An arginine set among mostly apolar side chains marks the largely helical binding site on the target, a DUF2285 domain-containing protein from Sphingomonadaceae. All structures and binding effects described here were computed, and none has been tested by experiment.

Target sequence: MVEHEPMIADEAPGGEALTAYDEARLRTYLRLLDADAEGADWREVARIVLNRDPDADHDGSLRCWETHLARARLVAADRHGAMHEALDASGRIRKELP

Starting 80-residue minibinder: RRRLTREELESALSRLALVEWQIQLYEAGRFEASAVHPSAAVERAFREVIRDLEEEGLEPQAEFLRELYRQWREILRRAQ

The predicted pose of the binder on its target:
């Protein structure tokens, strides 16, 4: 498939459905969420995580960061429901501990 | 020994939900698309949520996450 980091579009996908774009960028989304939780400067995040240079294109870099961070949150929230279902299903399985 | 707040738990579960999706893609033969990677935040999320489930006595749920954590660690090891 892809031999190196996938290209990051100027804007993240806008729809609610999860896409192949999202599947290929789960690492990127996790990195964005981690950086956001740590209060990282969006300019440094754009450079390091998104391969954008705010000094060369401020508005484009900001748009890329804003839309991808929002996308990361949406994708994580969508998958969060699946995690709850998996945990609930696990509660139906008895296991002995060693 | 500190319990996660509801917000902290939901945030941790959201990260772990993405990790679980990465593992599913890897197991489906799409491992390059999953791009499983080392992350201190993911490691901490596993540890904290598992600990909270254990303290609540929710052993089957804790075991589910312990198994997921082992899978995540194994994939990381293979990627080296």
């Amino acid at each position: 498939m892809v031999e190196h980091e996938p290209m990051i579009a100027d804007e993240a996908p806008g729809g609610e459905a999860l896409t192949a774009y999202d599947e290929a960028r789960l690492r990127t989304y996790l990195r964005l969420l981690d950086a956001d939780a740590e209060g990282a400067d969006w300019r440094e995040v754009a450079r390091i995580v998104l391969n954008r240079d705010p000094d060369a294109d401020h508005d484009g870099s900001l748009r890329c960061w804003e839309t991808h961070l929002a996308r990361a949150r949406l994708v994580a929230a969508d998958r969060h429901g699946a995690m709850h279902e998996a945990l609930d299903a696990s509660g139906r399985i008895r296991k002995e501990l060693p | 020994r500190r319990r996660l707040t509801r917000e902290e738990l939901e945030s941790a579960l959201s990260r772990l939900a993405l990790v679980e999706w990465q593992i599913q893609l890897y197991e489906a033969g799409r491992f390059e698309a999953s791009a499983v990677h080392p992350s201190a935040a993911v490691e901490r999320a596993f540890r904290e949520v598992i600990r909270d489930l254990e303290e609540e006595g929710l052993e089957p749920q804790a075991e589910f996450l312990r198994e997921l954590y082992r899978q995540w660690r194994e994939i990381l090891r293979r990627a080296q």

In the starting model, the binder's first helix lay across the target from Glu23 to Met83, passing that arginine, Arg79. The following binder loop reached target Arg27 and Asp34, and the third helix met target Leu87.

The first candidate, Trp21Glu + His37Trp + Pro60Asn + Gln61Tyr, came out far behind the start in the prediction. In the first helix, Glu21 formed a salt bridge with target Arg79, but lost the tryptophan's contact with Val75 and brought a like charge near Glu23. Loop residue Trp37 added target Arg31, while in the third helix Asn60 lost Gly91 and Tyr61 moved from Leu87 to Met83. The pose shifted, and no single change could be blamed.

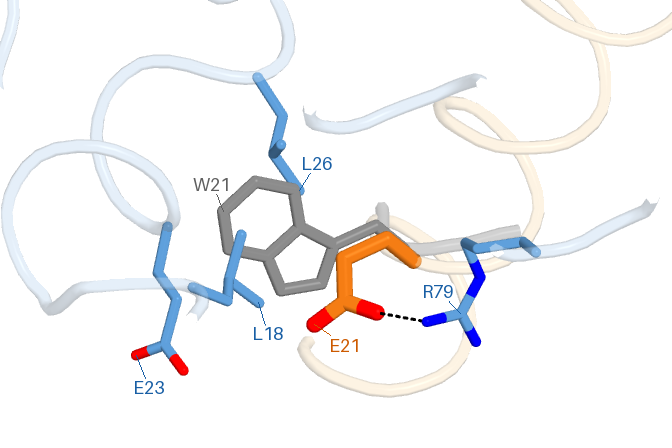
Trp21Glu near target Leu18, Glu23, Leu26 and Arg79, with the old binder overlaid on the new pose, the old side chain gray, the new one orange and target residues blue. Here and below, any dashes link polar atoms that lie close in one sampled model; the description keeps to bonds found in a majority of the models.

With Glu20Arg + Gln61Glu, predicted affinity rose. First-helix position 20 gave up a salt bridge to target Arg79 and lay against Met83 instead, a contact that arginine's long aliphatic stem may suit. Glu61 kept target Leu87 and added Leu97. Both changes were carried forward, their separate contributions unresolved.

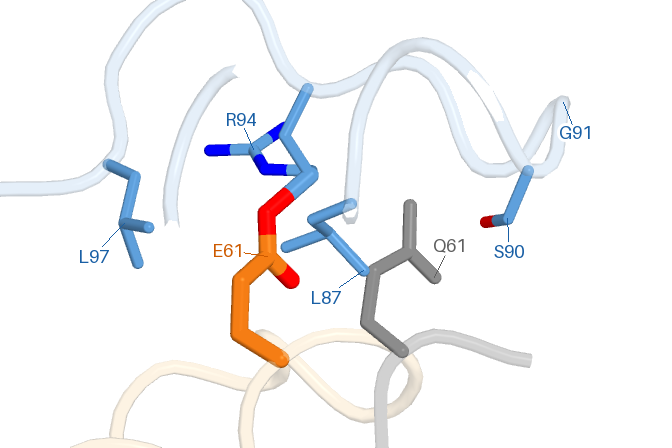
Gln61Glu with target Leu87, Ser90, Gly91, Arg94 and Leu97.

Arg6Glu + Ser14Ala left predicted affinity about level with the best design so far. In the first helix, position 6 lost its contact with target Pro98, while Ala14 met Ala76 as serine had. Neither that proline contact nor the serine hydroxyl appeared essential. The pair was not kept.

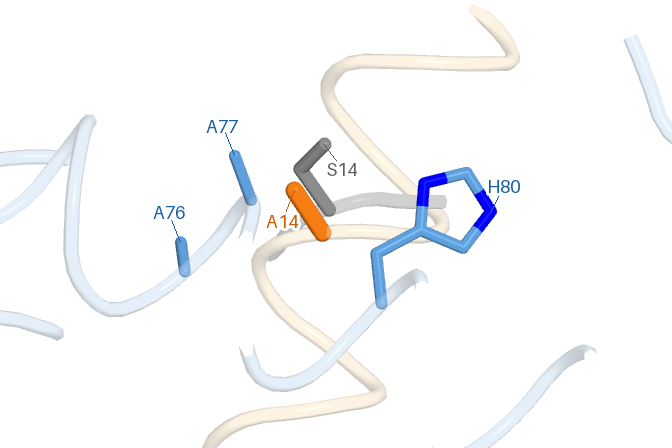
Ser14Ala with target Ala76, Ala77 and His80.

The predicted effect of Leu58Lys was negative, and it was discarded. This binder loop leucine had rested against target Arg94, whereas lysine found no lasting partner, plausibly because a positive charge is unwelcome beside arginine. Binder His37 also lost target Leu30 and its hydrogen bond to Asp34.

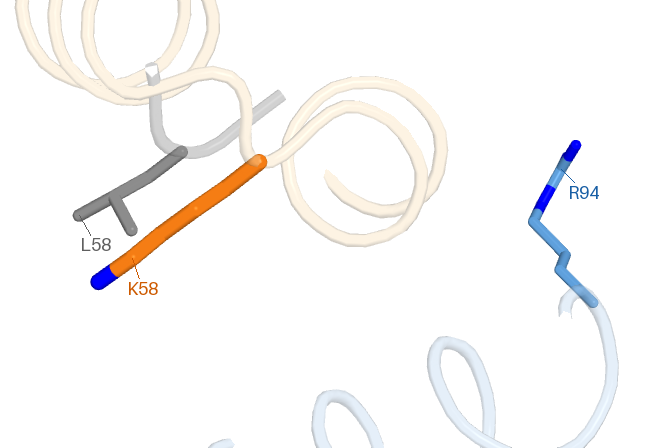
Leu58Lys with target Arg94.

Glu10Leu + Ala17Glu + His37Glu + Arg44His lowered predicted affinity and was set aside. Glu37 formed salt bridges with target Arg27 and Arg31 but gave up Leu30 and Asp34. In the second helix, His44 lost the arginine's salt bridge to target Glu38. In the first, Leu10 lost a faint contact with target His80, and Glu17 kept alanine's neighbors, Arg79, His80 and Met83. The pose shifted, and the new charge pairs evidently did not compensate for the losses.

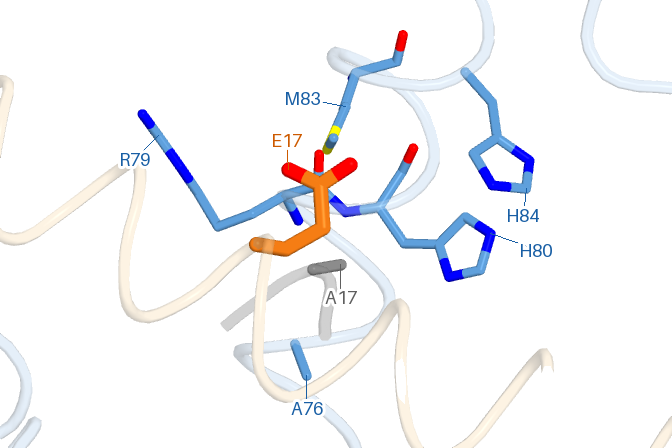
Ala17Glu with target Ala76, Arg79, His80, Met83 and His84.

For Leu13Glu + Ser14Phe + Ala17Glu + Leu58Gln, predicted affinity fell sharply. Glu13 stayed against target His80, Phe14 spread from Ala76 to Ala77, Glu17 hydrogen-bonded to His80 but lost Met83, and Gln58 lost Arg94. Binder Leu18 came away from target Val75 and Arg79, so the larger residues at 14 and 17 may have hindered close seating of the helix. None was retained.

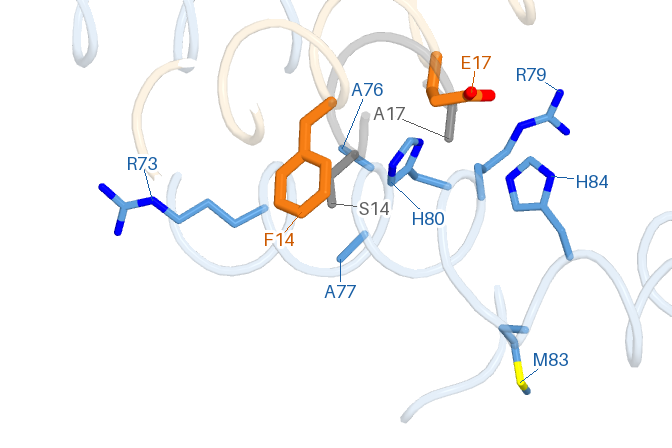
Ala17Glu and Ser14Phe with target Arg73, Ala76, Ala77, Arg79, His80, Met83 and His84.

Pro60Arg was essentially neutral in the prediction and was not adopted. Proline had only grazed target Leu87 and Arg92, whereas arginine lay against Leu87 and hydrogen-bonded to its backbone and to Ser90. Binder His37, however, lost target Leu30, Arg31 and Asp34, which may have offset the gain.

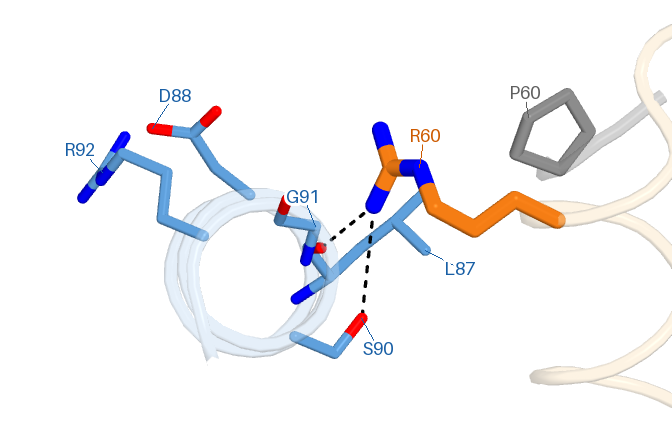
Pro60Arg with target Leu87, Asp88, Ser90, Gly91 and Arg92.

Leu16Ile + Glu27Asp + His37Tyr + Pro60Lys came out ahead in the prediction. In the first helix, Ile16 reached target Met83, which leucine had not engaged. Tyr37 kept target Leu30, Arg31 and the hydrogen bond to Asp34 and added Arg27, consistent with a larger ring that still donates a hydrogen bond. Binder position 27 remained out of contact, and Lys60 only brushed target Gly91. All four changes were carried forward, with credit unassigned among them.

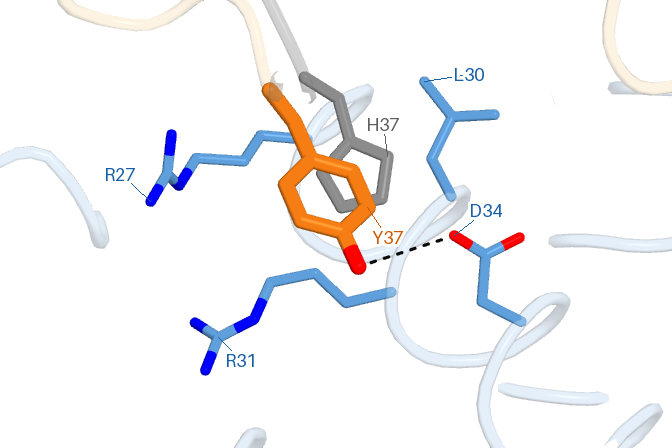
His37Tyr with target Arg27, Leu30, Arg31 and Asp34.

Arg15Glu + Leu25Ile had a strongly negative predicted effect and was rejected. From the first helix, Arg15 had contacted target Leu30, hydrogen-bonded to the Leu33 backbone and formed a salt bridge with Asp34. Glu15 reached the Asp34 backbone but placed one carboxylate near another, and the pose shifted. Ile25 met target Glu23 as leucine had, making the charge reversal the likelier cause.

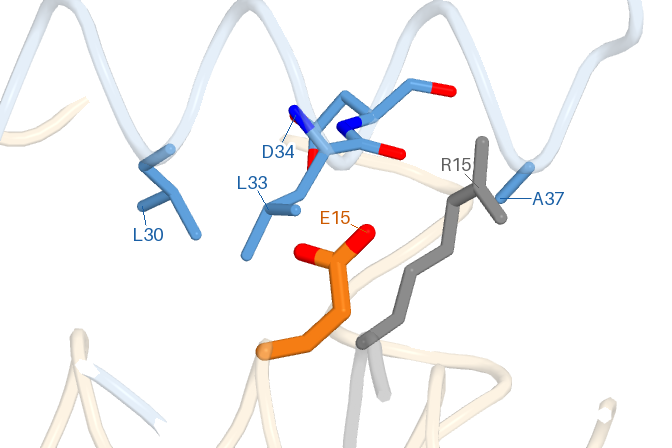
Arg15Glu with target Leu30, Leu33, Asp34 and Ala37.

Predicted affinity rose with Phe31Ile, which joined the best design so far. The loop phenylalanine had only skimmed target Glu23, and isoleucine made no consistent target contact. Elsewhere, binder Arg15 settled against target Leu33 and Asp34 and binder Leu18 regained Arg79, although other contacts lapsed. The benefit may have been indirect, as the contacts at position 31 did not explain it.

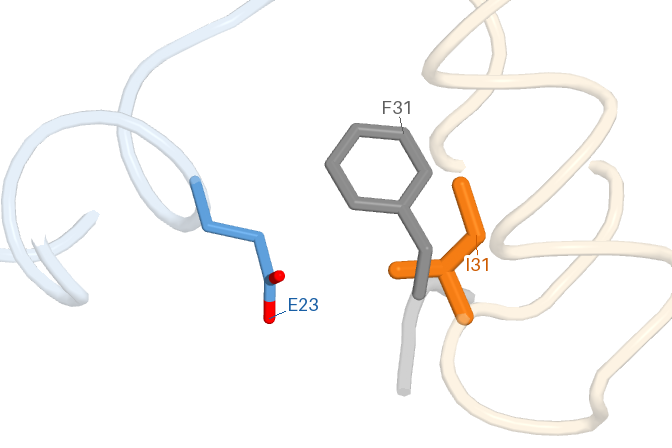
Phe31Ile with target Glu23.

Gln22Ala came out behind in the prediction and was dropped. The first-helix glutamine had lain against target Leu26, which alanine scarcely reached, and binder Val19 lost target Leu30. The shorter side chain probably left this apolar patch less well covered.

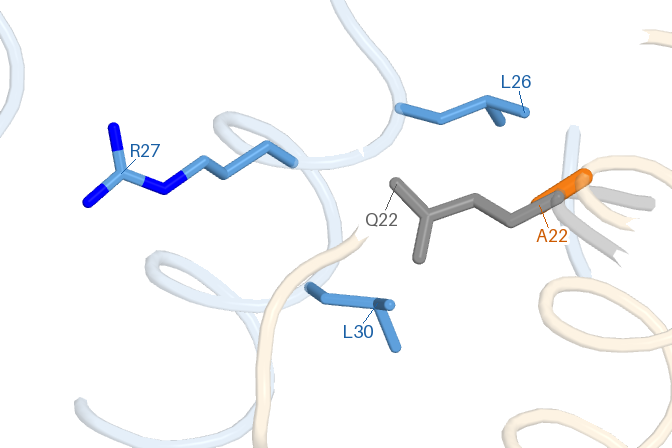
Gln22Ala with target Leu26, Arg27 and Leu30.

With Tyr37Arg, predicted affinity fell, so tyrosine stayed. Its ring had contacted target Leu30, Arg31 and Asp34, with a hydrogen bond to the last. Arginine kept none of these and sat against target Arg27, suggesting that both lost packing and charge repulsion were costly. Binder Ser34 also lost its backbone hydrogen bond to that arginine.

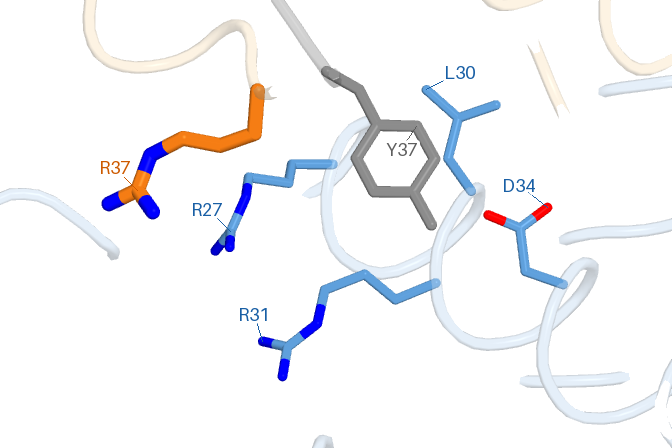
Tyr37Arg with target Arg27, Leu30, Arg31 and Asp34.

Ser14Asp + Arg20Val fell far behind the best design so far in the prediction and was not kept. Asp14 pressed against target Ala76 and hydrogen-bonded to His80, while Val20 retained little of arginine's contact with Met83. The cost may have come from confining a charge beside Ala76, from shortening position 20, or from both.

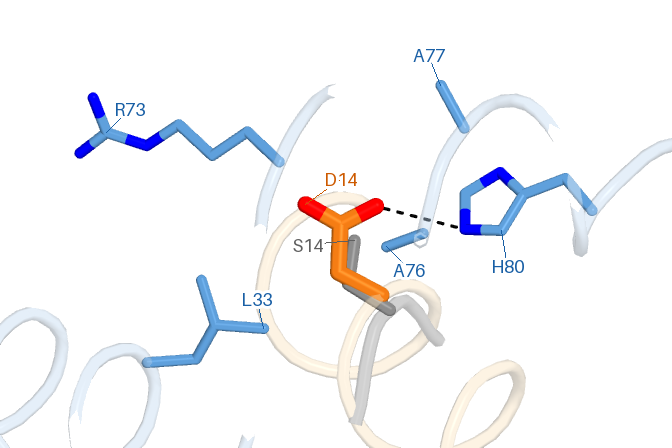
Ser14Asp with target Leu33, Arg73, Ala76, Ala77 and His80.

The predicted effect of Ile16Leu + Arg20Ile + Trp21Phe + Arg44Asn was strongly negative, and the set was discarded. Leu16 lost target Met83, although Ile20 kept it, and Asn44 lost a marginal contact with Glu38. Phe21 retained target Leu18, Glu23, Leu26 and Arg79 but not Val75. The smaller ring may have underfilled this pocket, though its effect was not isolated.

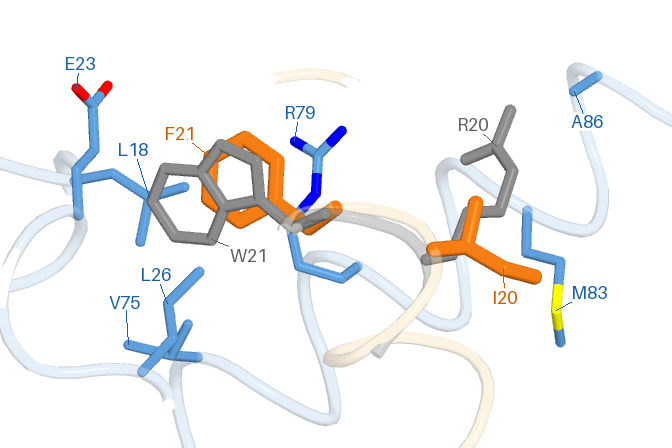
Trp21Phe and Arg20Ile with target Leu18, Glu23, Leu26, Val75, Arg79, Met83 and Ala86.

Arg15His reduced predicted affinity sharply and was rejected. Histidine touched only target Leu33, forfeiting Leu30 and the salt bridge with Asp34. This single change agreed with the glutamate candidate in suggesting that position 15 needed arginine's reach and positive charge.

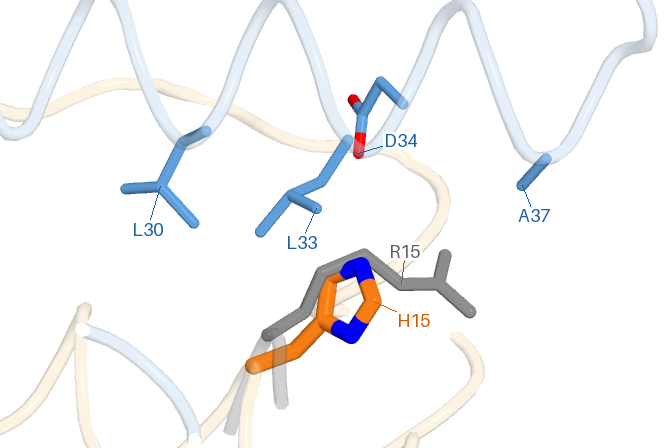
Arg15His with target Leu30, Leu33, Asp34 and Ala37.

Gln22Ile + Lys60Tyr came out far behind in the prediction and was set aside. Ile22 still met target Leu26, and Tyr60 lost only glancing contacts with Leu87 and Gly91. The pose nevertheless shifted, separating binder Ala17 from target His80 and binder Leu18 from Val75. Contacts at the changed positions did not account for so large a decline.

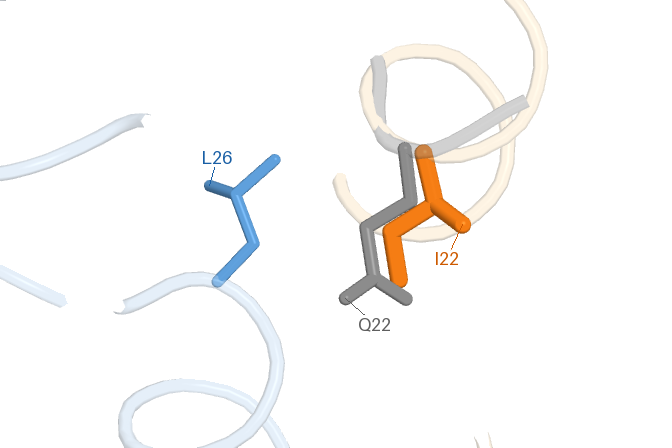
Gln22Ile with target Leu26, the old binder overlaid on the new pose.

With Arg20Ala + Trp21Val + Ala35Gly + Glu61Arg, predicted affinity fell steeply, and none was adopted. Ala20 lost target Met83, Val21 kept only Leu26 and Arg79, and loop residue Gly35 lost alanine's backbone hydrogen bond to Arg27. Arg61 gained a salt bridge with target Asp88 and a hydrogen bond to the Leu87 backbone, apparently too little to offset the other changes.

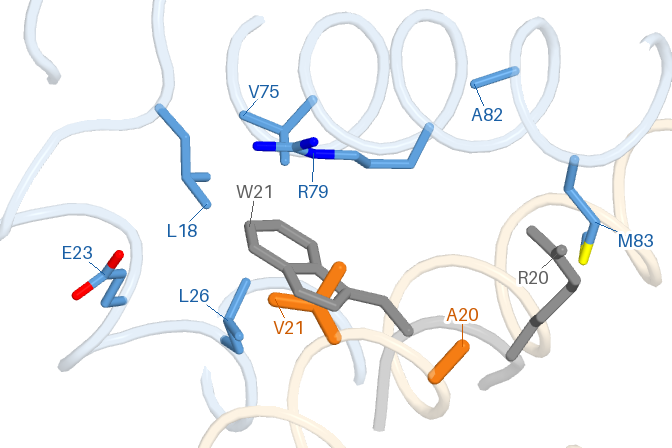
Trp21Val and Arg20Ala with target Leu18, Glu23, Leu26, Val75, Arg79, Ala82 and Met83.

The best design overall carried Leu16Ile + Glu20Arg + Glu27Asp + Phe31Ile + His37Tyr + Pro60Lys + Gln61Glu. It came out far ahead of the start in the prediction, with a confidently modeled interface.

Final sequence: RRRLTREELESALSRIALVRWQIQLYDAGRIEASAVYPSAAVERAFREVIRDLEEEGLEKEAEFLRELYRQWREILRRAQ

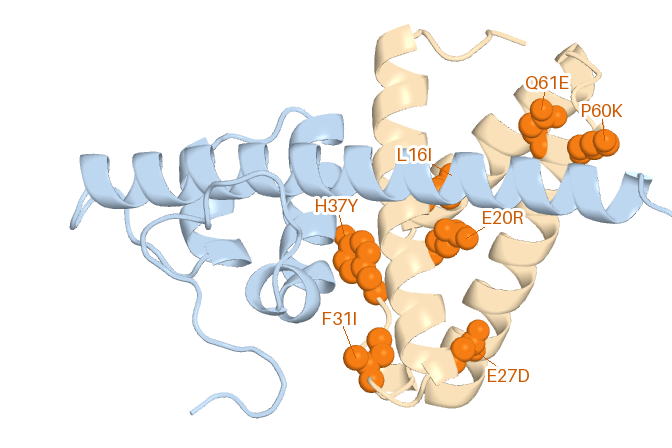
The whole final complex, with the target pale blue, the binder pale orange and side chains that differ from the start as orange spheres.

For this target, the predictions favored a binder whose first helix carried most of the interface. Single changes supported a long, positive Arg15 opposite target Asp34, the reach of Gln22 toward Leu26, and an uncharged, hydrogen-bonding Tyr37 across Leu30, Arg31 and Asp34. Isoleucine was preferred to phenylalanine at binder position 31, and leucine to lysine at 58.

Combined changes pointed less firmly to a large aromatic Trp21 between target Leu26, Val75 and Arg79, small residues at binder positions 14 and 17, and Ile16 and Arg20 against target Met83. Binder Leu18, beside target Leu30 and Val75, and Phe64, beside Met83 and Leu87, supplied apolar contacts but were never varied. The predictions weighed against placing like charges beside target Asp34 or Arg27, and against giving up the packing at binder positions 21 and 37 for new salt bridges.